Side-chain swaps in a minibinder against a dihydrodipicolinate synthase family protein

The target was a dihydrodipicolinate synthase family protein from Eubacteriales, possibly a single domain of it.

Target sequence: MNTEFIKGIIVPILTPVDKNEVIDEGKMRKQVDFVIDGGFSGILAFGSNGEFYMTEEDEMMKALKIMLNHASGRVPVYMGIGAISTKKCIRIAKAAAAAGADGISVLQPMFLKPTEEELYLHFKRIADAVSDTPMLLYNNPG

Starting binder sequence: SLHVLIPMIIYDEQGRPLPVNLVLAVPRLEDVTPETLKAQAREALRRLGARDIRFEQSGNEVTARFRIGDRRLTARATLPN

Predicted starting complex, target first:
Amino acid sequence: MNTEFIKGIIVPILTPVDKNEVIDEGKMRKQVDFVIDGGFSGILAFGSNGEFYMTEEDEMMKALKIMLNHASGRVPVYMGIGAISTKKCIRIAKAAAAAGADGISVLQPMFLKPTEEELYLHFKRIADAVSDTPMLLYNNPG
Amino acid sequence: SLHVLIPMIIYDEQGRPLPVNLVLAVPRLEDVTPETLKAQAREALRRLGARDIRFEQSGNEVTARFRIGDRRLTARATLPN
């Protein structure tokens, strides 16, 4: 698996919605264009814990697919996964990989103080479940 | 190898976080040091037009103070444990 593309400065994008809470594709495409035109190295979808926890899984995948389709391979698009159960992380990571995400960003759990073994097993199980997609550790300052 | 994403949060002169941050991609967890983090942060800040970039470190937090135009801003990033 080639991971040499994973480098540089990545821009987190929030999913814009209209007054009816429907994804605003036009604003999303403008955000993607901003990242590409600015010479940045990638896009991170759902890198905000609040956004991740407040968004239904099918809406997350819809947003991810819009970003991927518009980016069209010009920059990598990473899917952010918050600090949830290992089983839920695996389900969302598999859906994101199937949608074509270039990488999976997994938030480092900080609020339950897992043992080192529990933390290792959590990440290992997610990585094994999506072994064809690079997994990145997101270092949450907290 | 396992990549690490480190958020760099930017604050205004009043210490309020700006609504946008940048995320630094580091190739390997074992390669995350204060020096590598400062180097990446400096490059990111220069791309934003920052000048007069000065770093300080307190524990596992690296702080940059810098200017964009007349604005005095601060950026913070946290080293992984």
């Amino acid at each position: 698996m080639n991971t040499e593309f994973i480098k540089g400065i990545i821009v987190p994008i929030l999913t814009p919605v209209d007054k009816n809470e429907v994804i605003d594709e036009g604003k999303m495409r403008k955000q993607v264009d901003f990242v590409i035109d600015g010479g940045f190295s990638g896009i991170l979808a759902f890198g905000s814990n609040g956004e991740f926890y407040m968004t239904e899984e099918d809406e997350m995948m819809k947003a991810l697919k819009i970003m991927l389709n518009h980016a069209s391979g010009r920059v990598p698009v990473y899917m952010g996964i918050g600090a949830i159960s290992t089983k839920k992380c695996i389900r969302i990571a598999k859906a994101a990989a199937a949608a074509g995400a270039d990488g999976i960003s997994v938030l480092q759990p900080m609020f339950l103080k897992p043992t080192e073994e529990e933390l290792y097993l959590h990440f290992k199980r997610i990585a094994d479940a999506v072994s064809d997609t690079p997994m990145l550790l997101y270092n949450n300052p907290g | 190898s396992l990549h690490v994403l480190i958020p760099m949060i930017i604050y205004d002169e009043q210490g309020r976080p700006l609504p946008v941050n940048l995320v630094l991609a580091v190739p390997r967890l074992e390669d995350v040091t204060p020096e590598t983090l400062k180097a990446q942060a400096r490059e990111a800040l220069r791309r934003l037009g920052a000048r007069d970039i000065r770093f300080e470190q307190s524990g596992n937090e690296v702080t940059a103070r810098f200017r964009i135009g007349d604005r005095r801003l601060t950026a913070r990033a946290t080293l992984p444990n």

All structures and effects on binding described here were computed, and none was tested by experiment.

The first mutant was V4M, in the binder's first strand, where valine grazed target L137 and N139. The short version for V4M: likely no change in binding. Methionine packed against both residues, but binder V23 lost target Y138 and binder R47 lost target I9. The gains and losses may have cancelled, and the starting design remained the current lead.

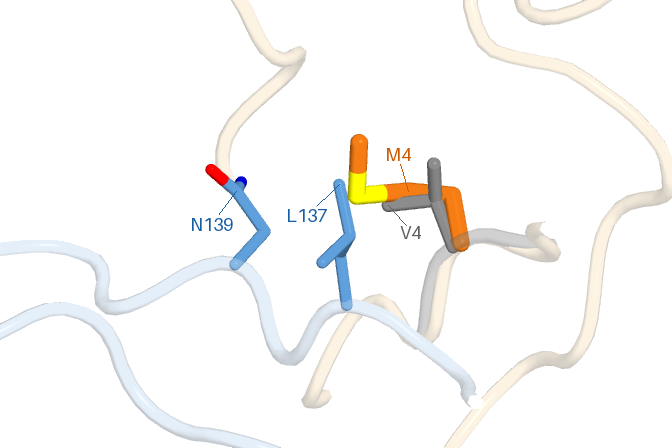
V4M beside target L137 and N139, with the old side chain gray, the new one orange and target residues blue, as in every close-up. Each close-up shows one of several predicted models, with close polar atoms joined by dashes; some don't hold up in repeat predictions, and the text doesn't count them.

L79S replaced a binder loop leucine that only brushed target N139. There was reason to expect binding to be neither stronger nor weaker. Serine made no lasting contact, while binder I6 picked up target N139 and binder R47 lost target F40. The leucine had probably contributed little, and the swap was not kept.

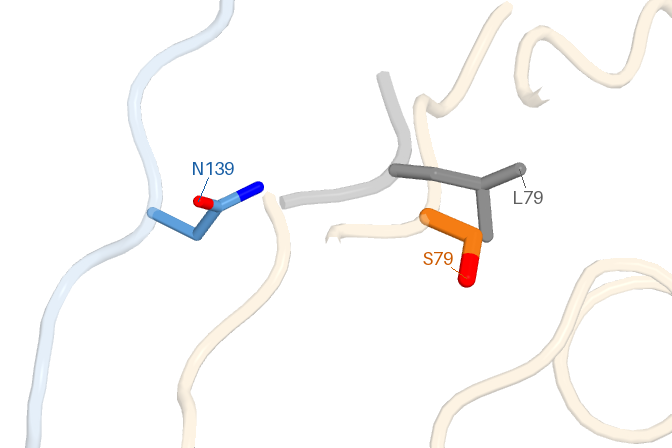
L79S near target N139.

P80Y changed the next loop residue, a proline also in faint contact with target N139. Compared with the current lead, it was predicted to reduce affinity. The mutant had no reliable pose, so contacts could not explain the loss. Proline restricts the backbone, and a large tyrosine may have loosened or crowded this loop.

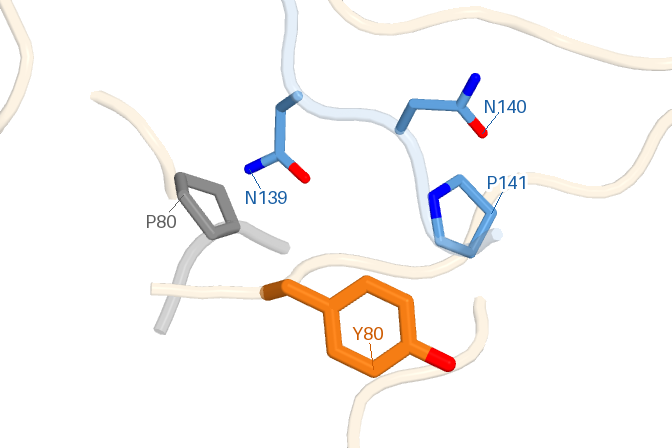
P80Y with target N139, N140 and P141.

R47E reversed a charge on the binder's first helix. The arginine had packed against target I9 and F40 and hydrogen-bonded to the backbone of target G39. Placed in the current lead, the swap shifted predicted binding very favorably, and this mutant became the lead. Glutamate itself made no steady contact, but binder M8, A25 and A44 gained contacts with target I9, I6 and G8, respectively. Removing the long arginine perhaps let the binder settle more closely, although the contacts did not separate an effect of size from one of charge.

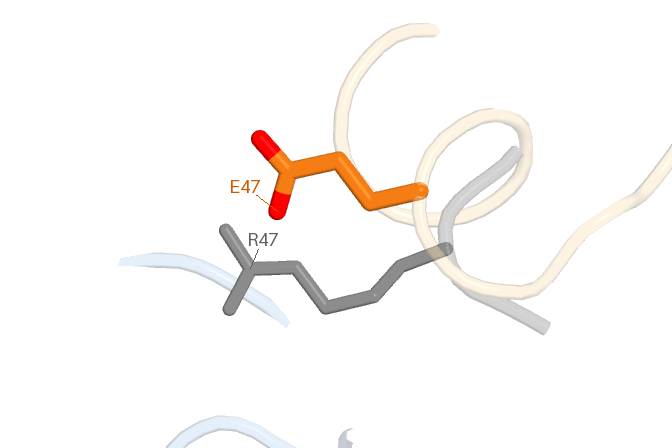
R47E, with the old binder laid onto the new pose and no target residue near enough to draw.

N21L, in the binder's second strand, replaced an asparagine that lightly touched target P12. Built from the current lead, which now carried R47E, this mutant was predicted to be a much weaker binder. The pose shifted, with leucine packing against target T3 and I6 and forming backbone hydrogen bonds with target M135 and L137. Binder L48 lost target I9, and binder T78 lost target N139 and P141. The added hydrophobic side chain may have encouraged a poorer strand pairing.

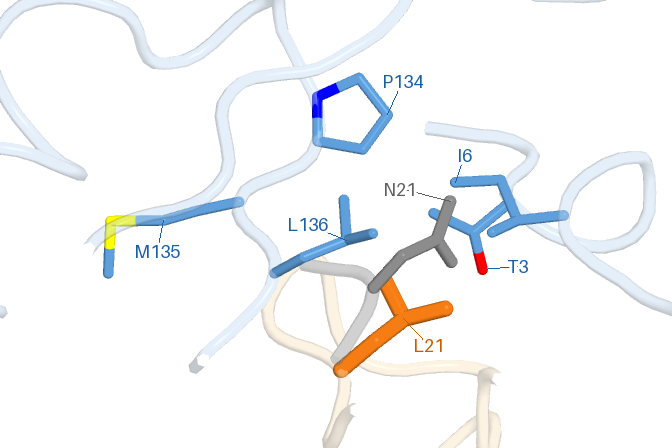
N21L with target T3, I6, P134, M135 and L136, the old binder laid onto the new pose.

V23A shortened a second-strand valine that packed against target P12 and shared a backbone hydrogen bond with target I10. For this mutant, predicted affinity fell relative to the current lead. Alanine kept the hydrogen bond but lost P12. Binder L5 and A25 gained contact with target I10, while binder T78 lost its hydrogen bond to target N139. In this arrangement, valine's two methyl groups apparently supplied useful packing.

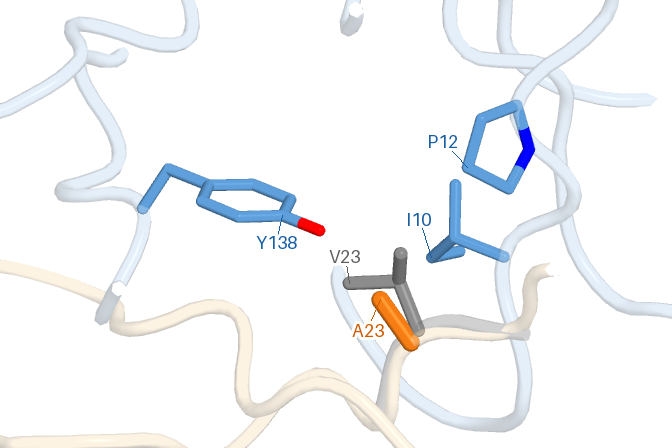
V23A with target I10, P12 and Y138.

H3F altered a first-strand histidine that lay against target I6 and L136 and paired through its backbone with target L137. The short version: likely worse binding. The binder took a different pose, with phenylalanine against target P12. A ring without histidine's polar nitrogens may have favored another hydrophobic patch at the expense of the original pairing.

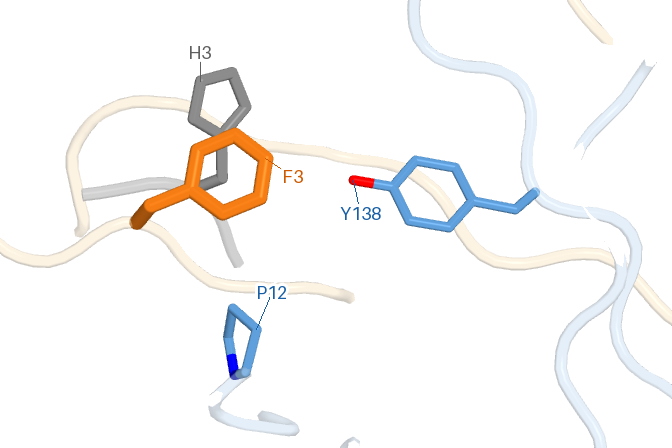
H3F with target P12 and Y138, the old binder laid onto the new pose.

L45A trimmed a first-helix leucine that had only marginal contact with target I9. There was reason to expect stronger binding, and the swap joined R47E in the current lead. Alanine had no steady target contact. Binder V4 and I6 gained target N139, and binder L18 reached target F34, while binder H3, M8 and L22 lost target L136, I9 and F40, respectively. The benefit seemed indirect, perhaps because a smaller helix residue let the strands reseat. In the new lead, the second strand met the target in a different register, with binder N21 taking over from binder V23 as the backbone partner of target I10.

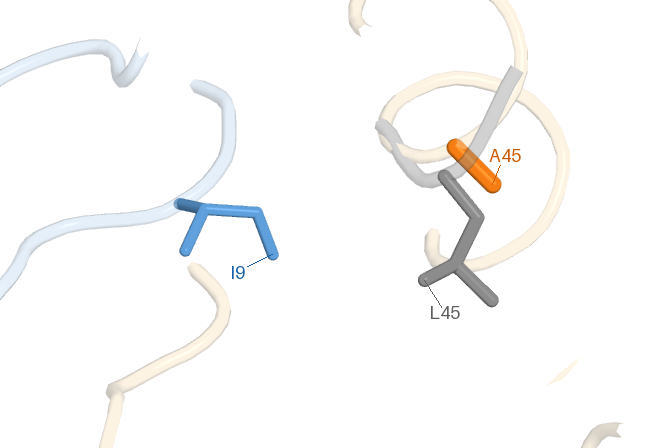
L45A near target I9.

P7Y replaced a first-strand proline that nestled against target Y138, N139 and P141. Compared with the current lead, it was predicted to reduce affinity sharply. No dependable pose emerged. The compact proline ring plausibly fitted a space too tight for tyrosine, though the loss of backbone rigidity could also have mattered.

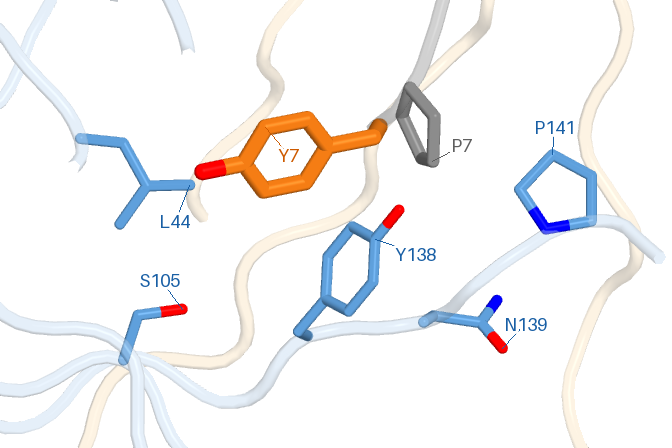
P7Y with target L44, S105, Y138, N139 and P141.

V23A was then tried in the L45A/R47E background, where the valine packed against target I6, K7 and I10 and shared a backbone hydrogen bond with target G8. The swap left predicted binding about where it was, and the current lead stayed. Alanine lost I10 but kept the rest, while binder L2 gained target L137 and binder H3 gained packing and a hydrogen bond with target T3. The same swap had been costly earlier, probably because the side chain then faced different neighbors.

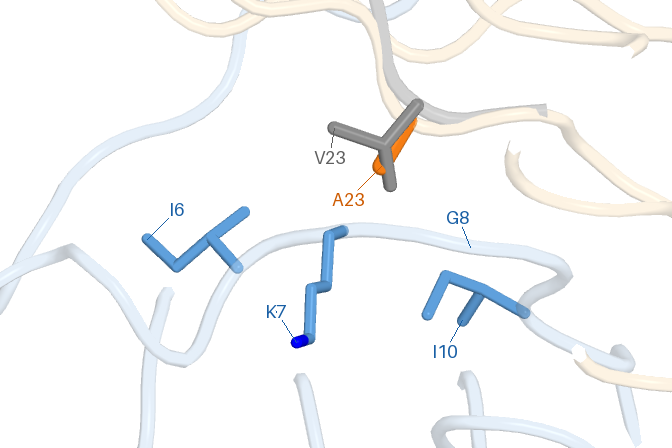
V23A with target I6, K7, G8 and I10.

L22D put a negative charge in place of a second-strand leucine that rested on target I9. Built from the current lead, this mutant was predicted to be a far weaker binder. Aspartate still touched I9, but the pose shifted. Despite some new contacts, binder V4, L18 and V20 lost target N139, F34 and I9, respectively. An isoleucine side chain offers a carboxylate nothing to replace the water it sheds, which likely made this a poor match.

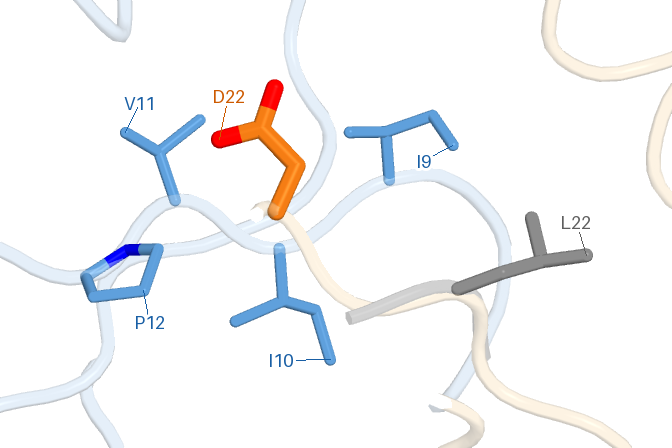
L22D with target I9, I10, V11 and P12, the old binder laid onto the new pose.

L5F enlarged a first-strand leucine that packed against target L136 and Y138 and made backbone hydrogen bonds with target L137 and N139. For this mutant, predicted affinity fell steeply. The binder adopted a different pose, with phenylalanine paired through its backbone to target I10 and lying against target P12, L44 and Y138. Both side chains are hydrophobic, so the rigid ring's shape was the likelier problem.

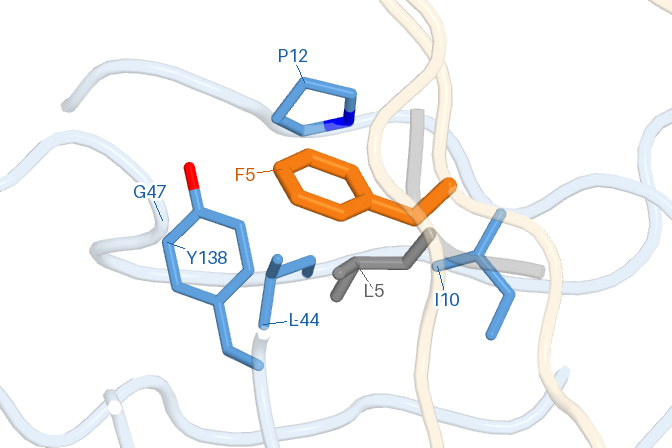
L5F with target I10, P12, L44, G47 and Y138, the old binder laid onto the new pose.

V20P changed another second-strand residue that packed against target I9. The short version: likely much worse binding. Proline only grazed target V11 and P12. Binder H3 and L22 found new contacts, but binder N21 lost its backbone bond to target I10, and binder V4 and L18 lost target N139 and F34. Proline lacks an amide hydrogen and suits the middle of a strand poorly, so it probably disturbed the pairing next door.

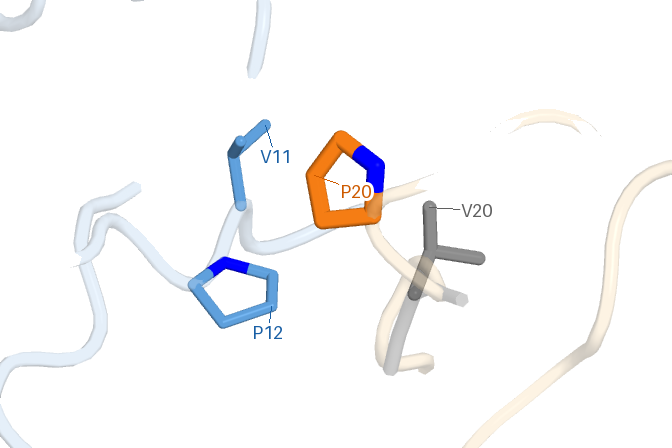
V20P with target V11 and P12.

V4Y returned to binder position 4, where valine now packed against target N139. There was reason to expect far weaker binding. The mutant gave no trustworthy pose from which to read contacts. Flexible methionine had been tolerated here in the starting design, so a stiff ring may have been harder to accommodate, although the background also differed.

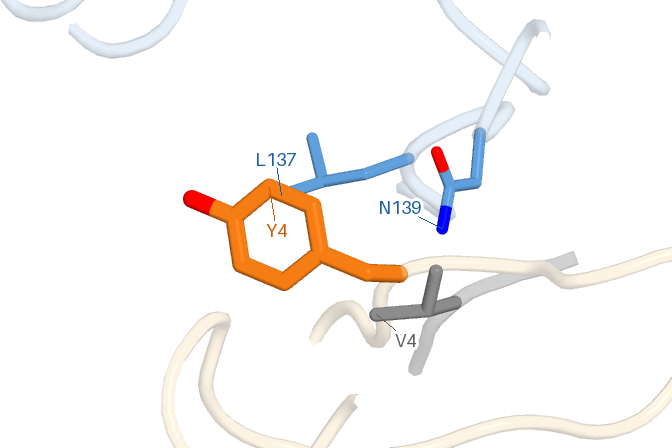
V4Y with target L137 and N139, the mutant laid onto the earlier design's pose.

V23Q placed a longer, polar side chain where valine met target I6, K7 and I10 and paired with target G8. Compared with the current lead, it was predicted to reduce affinity. Glutamine kept the backbone bond and lost I10, much as alanine had, and binder H3 gained target T3 and L136. Since alanine had been tolerated in this background, losing I10 was an insufficient explanation. A polar amide on a largely nonpolar patch may have been the added cost.

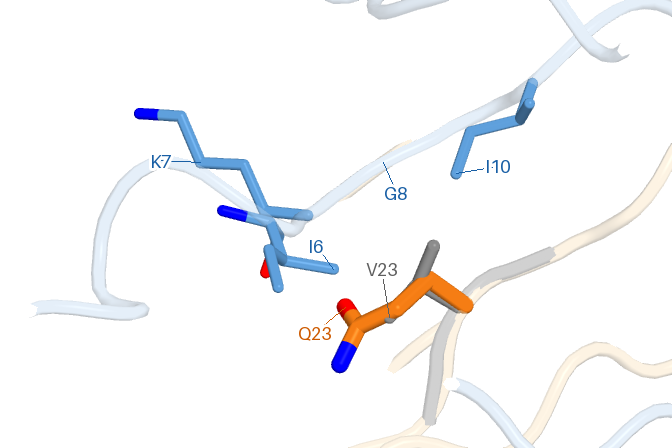
V23Q with target I6, K7, G8 and I10.

L22Q exchanged the binder leucine on target I9 for an uncharged polar residue. Placed in the current lead, it shifted predicted binding very unfavorably. The pose moved, leaving glutamine in faint contact with target P12 and Y138, and binder V4, L18 and V20 lost the same contacts as with aspartate. Together, the two swaps suggested a need for hydrophobic packing here, beyond simply avoiding charge.

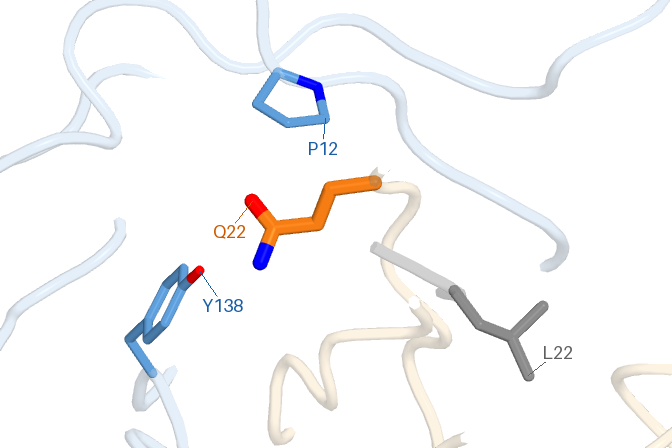
L22Q with target P12 and Y138, the old binder laid onto the new pose.

A44F enlarged a first-helix alanine that sat against target G8 and I9. Built from the current lead, this mutant was predicted to be the weaker binder. Phenylalanine touched the same two residues, while binder L5 gained target I10 and binder L48 lost target F40. Alanine can approach a glycine closely, and the ring may have propped the helix away.

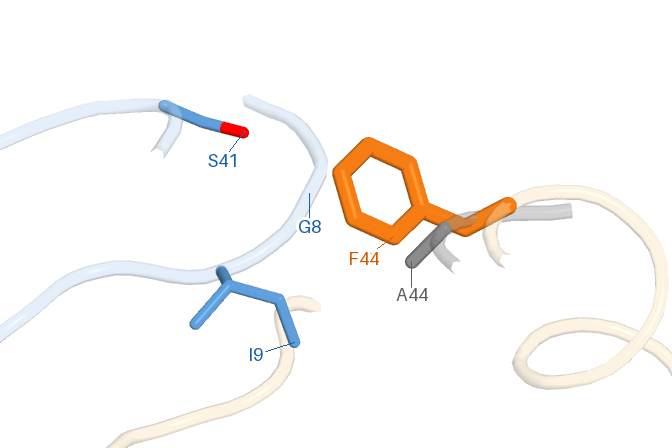
A44F with target G8, I9 and S41.

H3A removed the ring of the binder histidine that touched target I6 and paired with target L137. For this mutant, predicted affinity fell greatly. Alanine kept both contacts and added target L136 and a backbone bond to target M135, and binder L2 gained target M135, L136 and L137. However, the pose shifted, binder V4 and I6 lost target N139, and binder L18 lost target F34. Since phenylalanine had also moved the binder, histidine's combination of size and polarity may have helped position the strand.

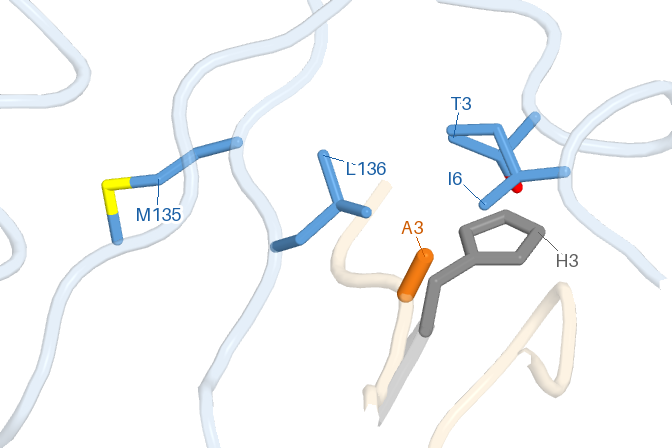
H3A with target T3, I6, M135 and L136.

The best design overall was L45A/R47E, which had a confidently modeled interface and was predicted to bind far better than the starting design.

Final binder sequence: SLHVLIPMIIYDEQGRPLPVNLVLAVPRLEDVTPETLKAQAREAARELGARDIRFEQSGNEVTARFRIGDRRLTARATLPN

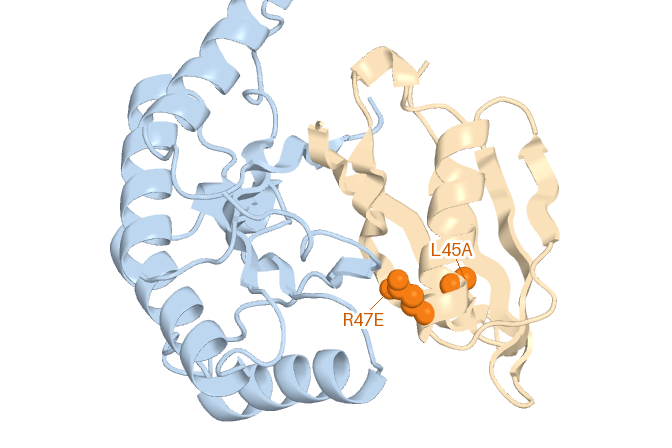
The final complex, with the target pale blue, the binder pale orange and the side chains that differ from the start as orange spheres.

For this target, the predictions favored two binder strands paired with the target backbone, one at L137 and N139 and the other at G8 and I10. On the first strand, they favored histidine at binder position 3 against target I6, valine at 4 beside target N139, leucine at 5 against target L136 and Y138, and proline at 7 against target Y138, N139 and P141. Tyrosine or phenylalanine was unfavorable wherever it was tried on this strand, as was tyrosine at loop position 80.

On the second strand, the predictions favored valine at binder position 20 and leucine at 22 over target I9, asparagine at 21, and a small nonpolar residue at 23. They disfavored proline at 20, leucine at 21, and polar side chains at 22 or 23. On the first helix, they favored alanine at 44 against target G8 and I9, alanine at 45 and glutamate at 47. Neither of the last two made steady contact with the target, and both probably helped by letting the rest of the binder fit.